Side-chain edits in a nanobody designed against a Maritimibacter DUF1801 protein

The target was a DUF1801 domain-containing protein from Maritimibacter.

Target sequence: MSMPDPHTEYLARLPADQCAALTALSARIRTRLPRAEACISYAMPAFRVTSSTGKPAIAAGFAAFTRHLGFYPFSGSIVPQLAPRLAKAGFKTSKSGVTFTPGHPLPDWALDDLIRLRLAEIG

Starting nanobody (numbered sequentially, not by an antibody scheme): QVQLVESGGGLVQSGDSLRLSCTASGRTFSDLRMGWYRQAPGKRRELVADILTNSMTIYADSVKGRFTISRDNTKDTVYLQMNSLKPEDTAVYYCNAIDFDDLEDYWGKGTQVTVSS

Computed backbone of the complex, before any changes:
């Protein structure tokens, strides 16, 4: 019997709309990070990769809040680079995260850019 | 930027109850993930209970059914109700917060709980 996916319990306990939205987001992240290991980091579902020098690093994570969802590239330097474009697309940002909702998911360009920039930092 | 102050620790006998409190300041409390950790002498700090940003709760197996974490957002306070205390619950209990805006951990200074037989 394989080890349970560490995201499963987190997702299963969410309200239906948040569960569906984050399950879909998780699949979109896994497409971009096919070798990443699912884990829990900072008390949120996350994806760990290995750098070119063999060091583990978190490349992406997501969390549910009472009235919104968040995507986190685990860097204080990435979201600010995209903040004007994200704001124009209707997304609130912080230093380390992008806020979205089940009815307004992150577009592909945002996920692509956030993950690409984080992978470049990791090396 | 987030400050955490614990209270409610003390010396009690096996089977007693205690309620720990942790008051947060400096940030919007409702957006913080709050948790309690403990550290006994000579042991690693371990998770006791989490209350996540969506109010989901998580407990260490050793405390399930005996401890309850809760939060009061009007008082910026997280609580740990500890029932049926055992000598092995003796530890310094630390409040921990995660601020998702900057992905930073914040820790209190801890409060001692001692359970005598």
């Amino acid at each position: 019997m394989s080890m349970p996916d560490p995201h499963t319990e987190y997702l299963a306990r969410l309200p239906a709309d948040q569960c569906a939205a984050l399950t879909a987001l998780s699949a979109r992240i896994r497409t971009r990070l096919p070798r990443a290991e699912a884990c829990i980091s900072y008390a949120m579902p996350a994806f760990r990769v290995t750098s070119s020098t063999g060091k583990p690093a978190i490349a992406a994570g997501f969390a549910a809040f009472t009235r919104h969802l968040g995507f986190y590239p685990f860097s204080g330097s990435i979201v600010p680079q995209l903040a004007p474009r994200l704001a124009k697309a209707g997304f609130k940002t912080s230093k380390s995260g992008v806020t979205f909702t089940p009815g307004h998911p992150l577009p592909d360009w945002a996920l692509d850019d956030l993950i690409r920039l984080r992978l470049a930092e990791i090396g | 930027q987030v400050q955490l102050v614990e209270s409610g620790g003390g010396l009690v006998q096996s089977g007693d109850s205690l309620r720990l409190s942790c008051t947060a300041s400096g940030r919007t409390f409702s957006d913080l993930r709050m948790g309690w950790y403990r550290q006994a002498p000579g042991k690693r700090r371990e998770l006791v209970a989490d209350i996540l940003t969506n109010s989901m709760t998580i407990y260490a197996d050793s405390v399930k059914g005996r401890f309850t974490i809760s939060r009061d957002n009007t008082k910026d306070t997280v609580y740990l109700q500890m029932n049926s205390l055992k000598p092995e619950d003796t530890a310094v209990y630390y409040c921990n917060a995660i601020d998702f805006d900057d992905l930073e951990d914040y820790w209190g200074k801890g409060t001692q709980v001692t359970v005598s037989s």

All structures and binding effects described here, however plausible, were computed rather than measured.

In the starting binder, R33->M in CDR1, combined with D101->G and D102->M in CDR3, greatly reduced predicted binding. Binder R33 had rested against target A43, and the backbone of binder D101 had hydrogen-bonded to the target loop of S94, K95 and S96, which binder D102 only grazed. The variant could not be placed reliably on the target, and no single edit could be blamed. The starting sequence remained the working design.

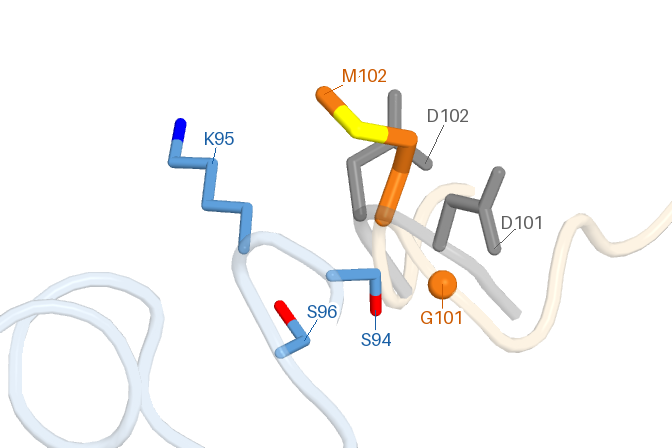
D101->G and D102->M near target S94, K95 and S96, with the variant laid onto the earlier pose (old side chains gray, new ones orange, target residues blue). Each close-up shows one of several predicted models, with close polar atoms joined by dashes; the text goes by what most predictions agree on, which may be fewer bonds.

When N54->W and M56->L in CDR2 were introduced with L103->M in CDR3, the predicted result was impaired binding. Binder position 54 exchanged target A64 for P15, F65 and T66, while position 56 kept target Y10 but traded R13 for E9. At binder position 103, methionine reached target M44 but lost Y72 and the backbone hydrogen bond to Y42. Hydrogen bonds from binder T53 and T57 to target A64 and R13 also disappeared, suggesting that the edits together had unsettled CDR2. None was kept.

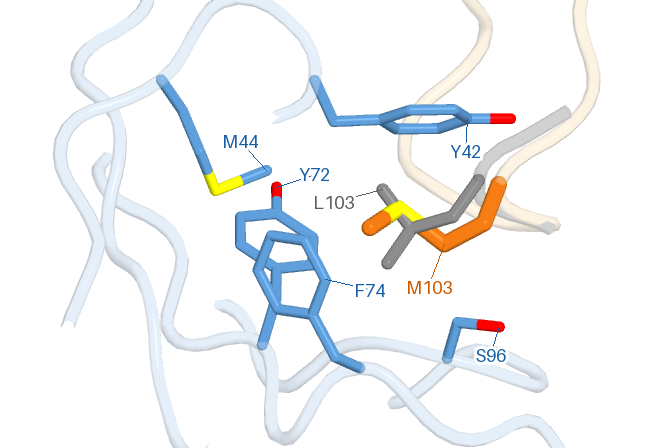
L103->M among target Y42, M44, Y72, F74 and S96.

In a word, the prediction for M56->L alone was worse. Leucine lay against target Y10 and R13 just as methionine had, so the contacts did not explain the decline. The branched side chain may have fitted this helix surface less comfortably than the flexible methionine, which was retained.

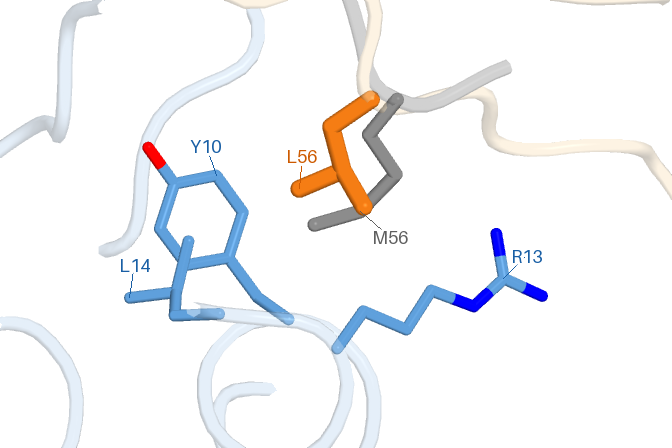
M56->L beside target Y10, R13 and L14.

The predicted affinity conferred by S55->N in CDR2 exceeded that of the working design. Serine had made no lasting contact with the target, and asparagine only brushed target T66. A longer polar side chain could suit a neighbouring threonine, but so light a contact offered little explanation for the gain. The edit was carried forward.

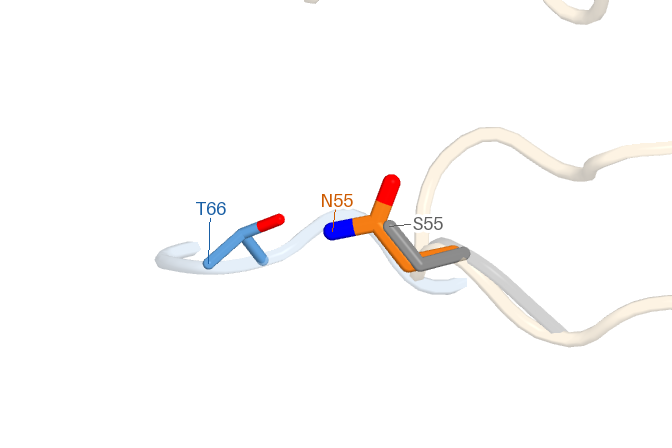
S55->N beside target T66.

Compared with the working design, the L103->S variant was predicted to bind far more weakly. This CDR3 leucine had nestled among target Y42, Y72, F74 and S96, whereas the serine variant gave no dependable bound structure. A small hydroxyl side chain was probably a poor substitute for a hydrocarbon against these aromatic rings, and leucine stayed.

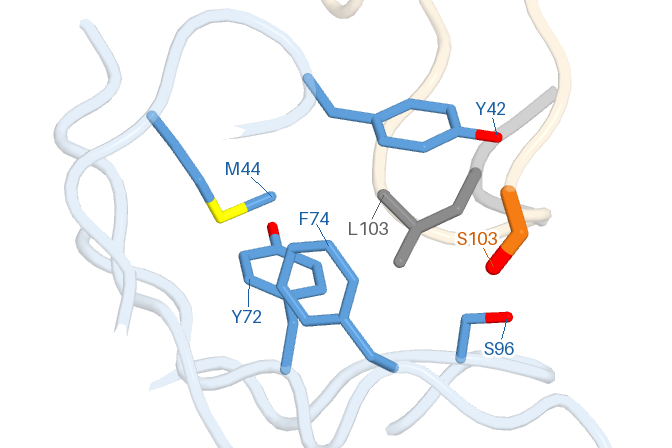
L103->S near target Y42, M44, Y72, F74 and S96, with the variant laid onto the earlier pose.

The N54->E variant, built from the working design, was modelled as much the weaker binder. The CDR2 asparagine had lain against target A64 and F65, but glutamate found no stable partner. Binder T53 also lost its hydrogen bond to the backbone of target A64, and binder F100 lost contact with target A63. A longer, negatively charged side chain may have been hard to accommodate on this uncharged patch. The edit was discarded.

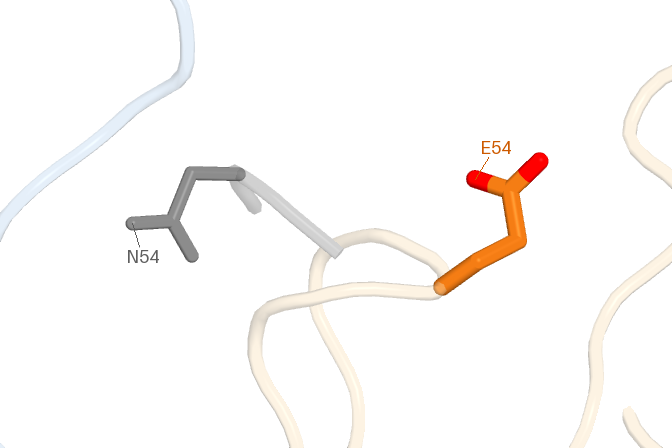
N54->E, with the old binder laid onto the new pose and no target residue near enough to be drawn.

In this binder, F100->Y in CDR3 boosted predicted binding. Tyrosine preserved the contacts of phenylalanine with target M44, A63, F65 and Y72, added packing against Y42, and hydrogen-bonded to the target backbone at Y42 and A43. The hydroxyl apparently supplied a polar anchor while the ring continued to fill the hydrophobic site. Although binder L103 lost its contact with target Y72, Y100 joined N55 in the working design.

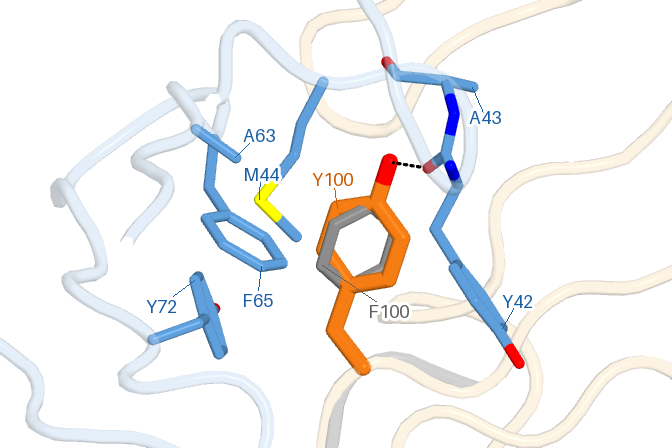
F100->Y among target Y42, A43, M44, A63, F65 and Y72.

With D31->P introduced in CDR1 and D101->S and L103->F in CDR3, the computed verdict was severe impairment. Binder position 31 skimmed target F65 both before and after, and the larger binder F103 added contacts with target M44 and Y72. Binder S101 kept the backbone hydrogen bond to target S94 but lost the packing there and the backbone pairing with K95 and S96. Hydrogen bonds from binder Y100 to target A43 and from binder D102 to target S96 were also lost. The disrupted hydrogen bonding may have outweighed the extra packing, though the edits could not be separated. All were dropped.

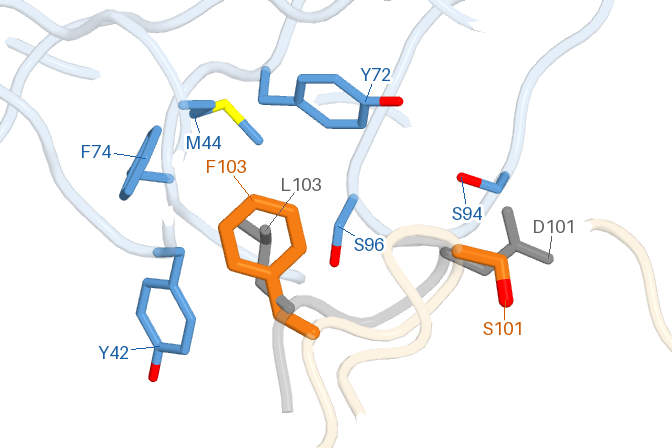
L103->F and D101->S with target Y42, M44, Y72, F74, S94 and S96.

The predicted effect of R33->W in CDR1 could be summed up as far worse. Both side chains lay against target A43. Binder L103 regained target Y72 and a backbone hydrogen bond to target Y42, while binder D102 lost its backbone hydrogen bond to target S96. These mixed changes did not account for so large a decline, which might have reflected the missing charge or the bulk of the indole. Arginine was retained.

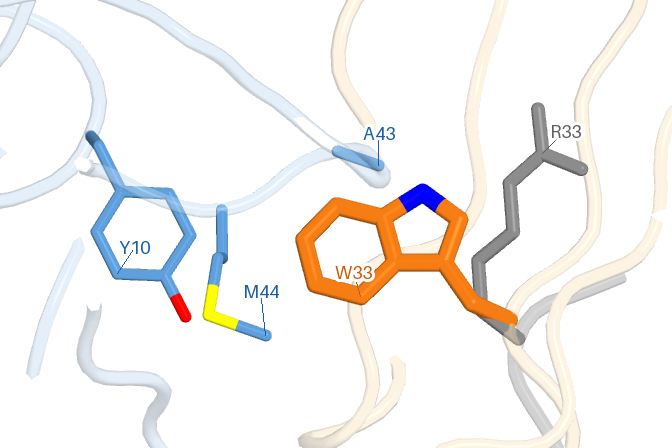
R33->W near target Y10, A43 and M44.

The expected affinity with L103->N in CDR3 trailed far behind that of the working design. Leucine had contacted target Y42, F74 and S96, but with asparagine no trustworthy binding arrangement emerged. Because the two side chains are similar in size, polarity seemed a likelier cause than lost bulk. The edit was not adopted.

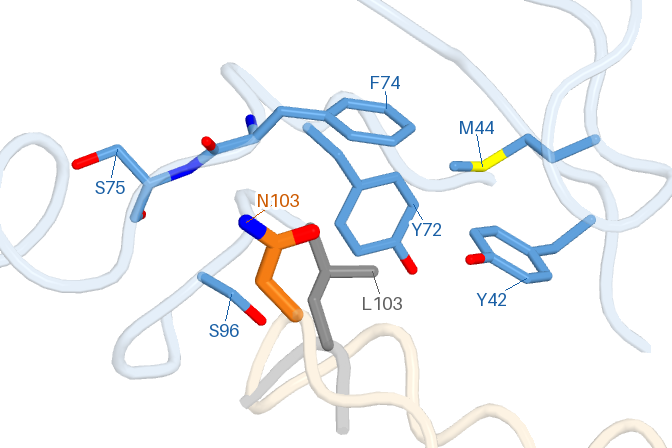
L103->N with target Y42, M44, Y72, F74, S75 and S96.

Set against the working design, a variant with D31->G in CDR1 and I98->A and L103->I in CDR3 was predicted to bind much more weakly. Binder G31 still grazed target F65, and binder A98 still met target Y42. Binder I103 kept the partners of leucine and added target Y72 and a backbone hydrogen bond to Y42. However, binder Y100 lost target F65, and binder D101 rearranged its hydrogen bonds to target S94 and S96 while losing its pairing with K95. The reshaped side chains may together have shifted CDR3, and none was carried forward.

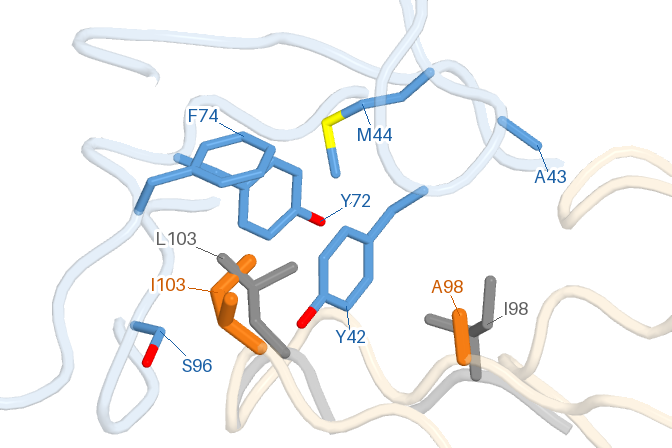
L103->I and I98->A with target Y42, A43, M44, Y72, F74 and S96.

The Y100->M variant was derived from the working design and was computed to be by far the weaker binder. Methionine at this CDR3 position still reached target F65 and Y72, but gave up packing with Y42, M44 and A63 and the hydrogen bonds to the target backbone. Binder L103 recovered target Y72. The flexible chain probably filled the site less completely than the ring, and tyrosine stayed.

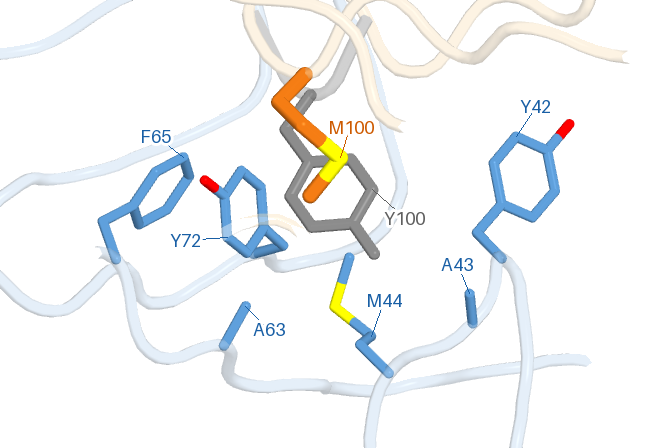
Y100->M among target Y42, A43, M44, A63, F65 and Y72.

In this binder, S30->E in CDR1 together with M56->L and I58->N in CDR2 improved predicted binding. Binder position 30 had no persistent target contact in either form, and position 56 continued to lean on target R13. Where binder I58 had scarcely reached that arginine, N58 hydrogen-bonded to it. Meanwhile, binder L52 lost target Y10, and binder Y100 lost its hydrogen bond to target A43. The new bond was a plausible source of the gain, since an amide oxygen pairs well with arginine and M56->L alone had been unfavorable earlier, but no variant isolated it. All three edits entered the working design.

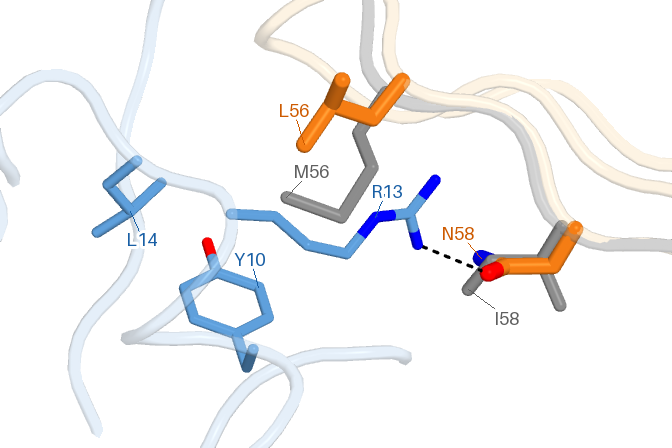
M56->L and I58->N beside target Y10, R13 and L14.

When L103->V was introduced in CDR3, the modelled result was impaired binding. Valine kept target Y42 and F74 but exchanged M44 for S96. Binder L52 recovered target Y10, and binder Y100 recovered packing with target Y42 and its hydrogen bond to A43. Against this, binder D101 and D102 lost backbone hydrogen bonds to target K95 and S96, respectively. The shorter side chain may have supported that part of CDR3 less well, and it was not kept.

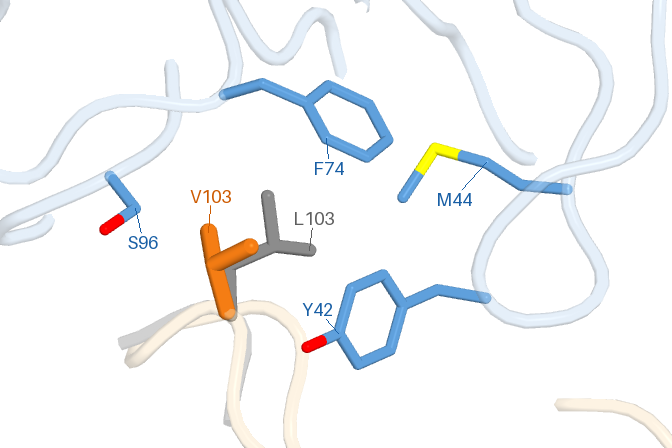
L103->V with target Y42, M44, F74 and S96.

Put briefly, the prediction for L103->D was far worse. Leucine had sat against target Y42, M44 and F74, whereas aspartate made only glancing contact with Y42, F74, S75 and S96. Binder N54 and Y100 both lost target F65, and binder D101 lost its pairing with target K95, although CDR2 gained contacts with target Y10, L14 and A64. Placing a carboxylate against a largely nonpolar patch probably carried a high desolvation cost. The edit was rejected.

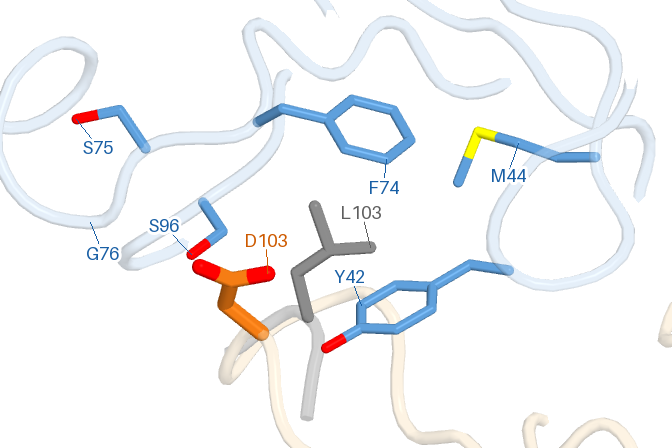
L103->D with target Y42, M44, F74, S75, G76 and S96.

The predicted affinity conferred by T28->D and D31->E in CDR1 with Y100->L in CDR3 roughly equalled that of the working design. Binder position 28 had no regular target partner before or after, while binder E31 kept target F65 and added a hydrogen bond to H68. Binder L100 retained target F65 and Y72 but lost M44 and the hydrogen bond to Y42. Elsewhere, binder N54 gained packing and a backbone hydrogen bond with target A64, binder L52 regained target Y10, and binder D102 lost its bond to target S96. Gains in CDR1 and CDR2 may have offset the missing tyrosine, or leucine may itself have been tolerated. The working design was unchanged.

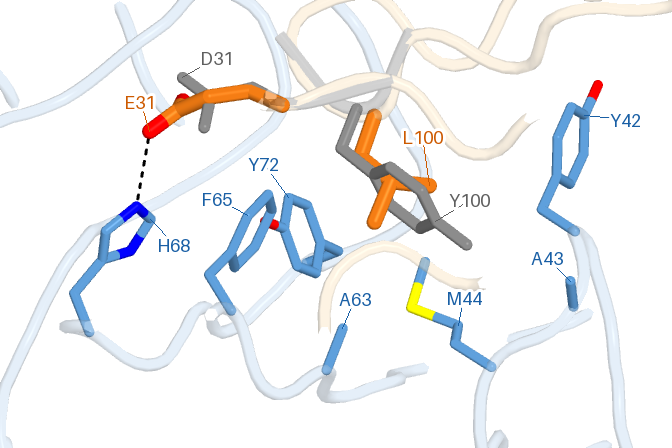
Y100->L and D31->E with target Y42, A43, M44, A63, F65, H68 and Y72.

Relative to the working design, the L103->A variant was expected to bind more weakly. Alanine made a backbone hydrogen bond to target Y42 but lacked the packing of leucine against Y42, M44 and F74. Binder D102 lost its bond to target S96, while binder L52, N54 and Y100 gained packing with target Y10, A64 and Y42, respectively. The decline was smaller than with serine, asparagine or aspartate, suggesting that this site tolerated lost bulk better than added polarity. Leucine was kept.

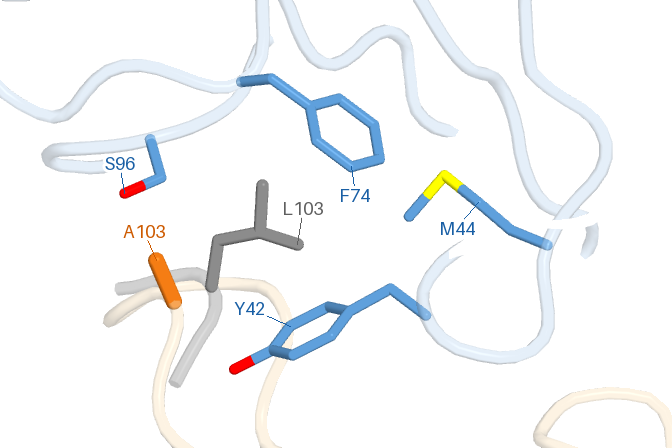
L103->A with target Y42, M44, F74 and S96.

The best design overall carried S30->E, S55->N, M56->L, I58->N and F100->Y. It was predicted to bind far better than the starting nanobody, and its interface was modelled with confidence.

Final nanobody: QVQLVESGGGLVQSGDSLRLSCTASGRTFEDLRMGWYRQAPGKRRELVADILTNNLTNYADSVKGRFTISRDNTKDTVYLQMNSLKPEDTAVYYCNAIDYDDLEDYWGKGTQVTVSS

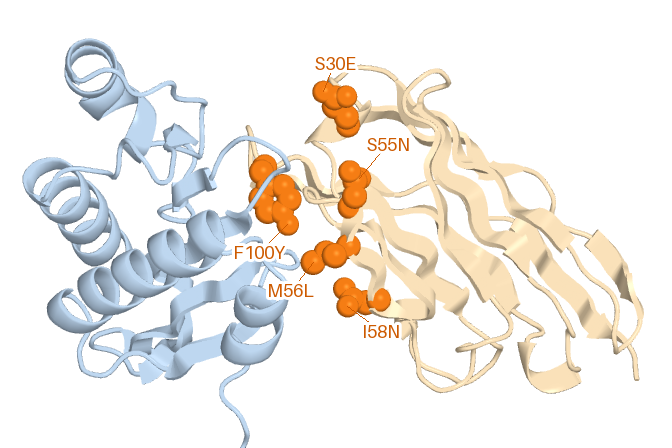
The whole final complex, with the target in pale blue, the binder in pale orange and the side chains that differ from the start as orange spheres.

Taken together, the predictions favored a binder whose CDR3 covered the hydrophobic surface formed by target Y42, M44, F65, Y72 and F74. At binder position 100 they preferred tyrosine, which combined ring packing with hydrogen bonding to the target backbone, over phenylalanine and especially methionine. Leucine matched it only in the company of other edits. At binder position 103 they preferred leucine, with smaller nonpolar residues faring worse and polar or charged ones far worse. Methionine, phenylalanine and isoleucine appeared there only in unfavorable combinations. The best design also kept binder I98 against target Y42 and the backbone of binder D101 and D102 bonded to the target loop from S94 to S96.

Outside CDR3, the predictions favored arginine over tryptophan at binder position 33, asparagine over glutamate at 54 and asparagine over serine at 55. Binder T53 hydrogen-bonded to the backbone of target A64 and joined binder D31 and N54 around target F65. Binder L56, T57 and N58 engaged target R13, although the support for L56 and N58 came only from a joint edit with E30. The changes most clearly disfavored were a polar side chain at binder position 103, a negative charge at 54, tryptophan at 33 and methionine in place of the ring at 100.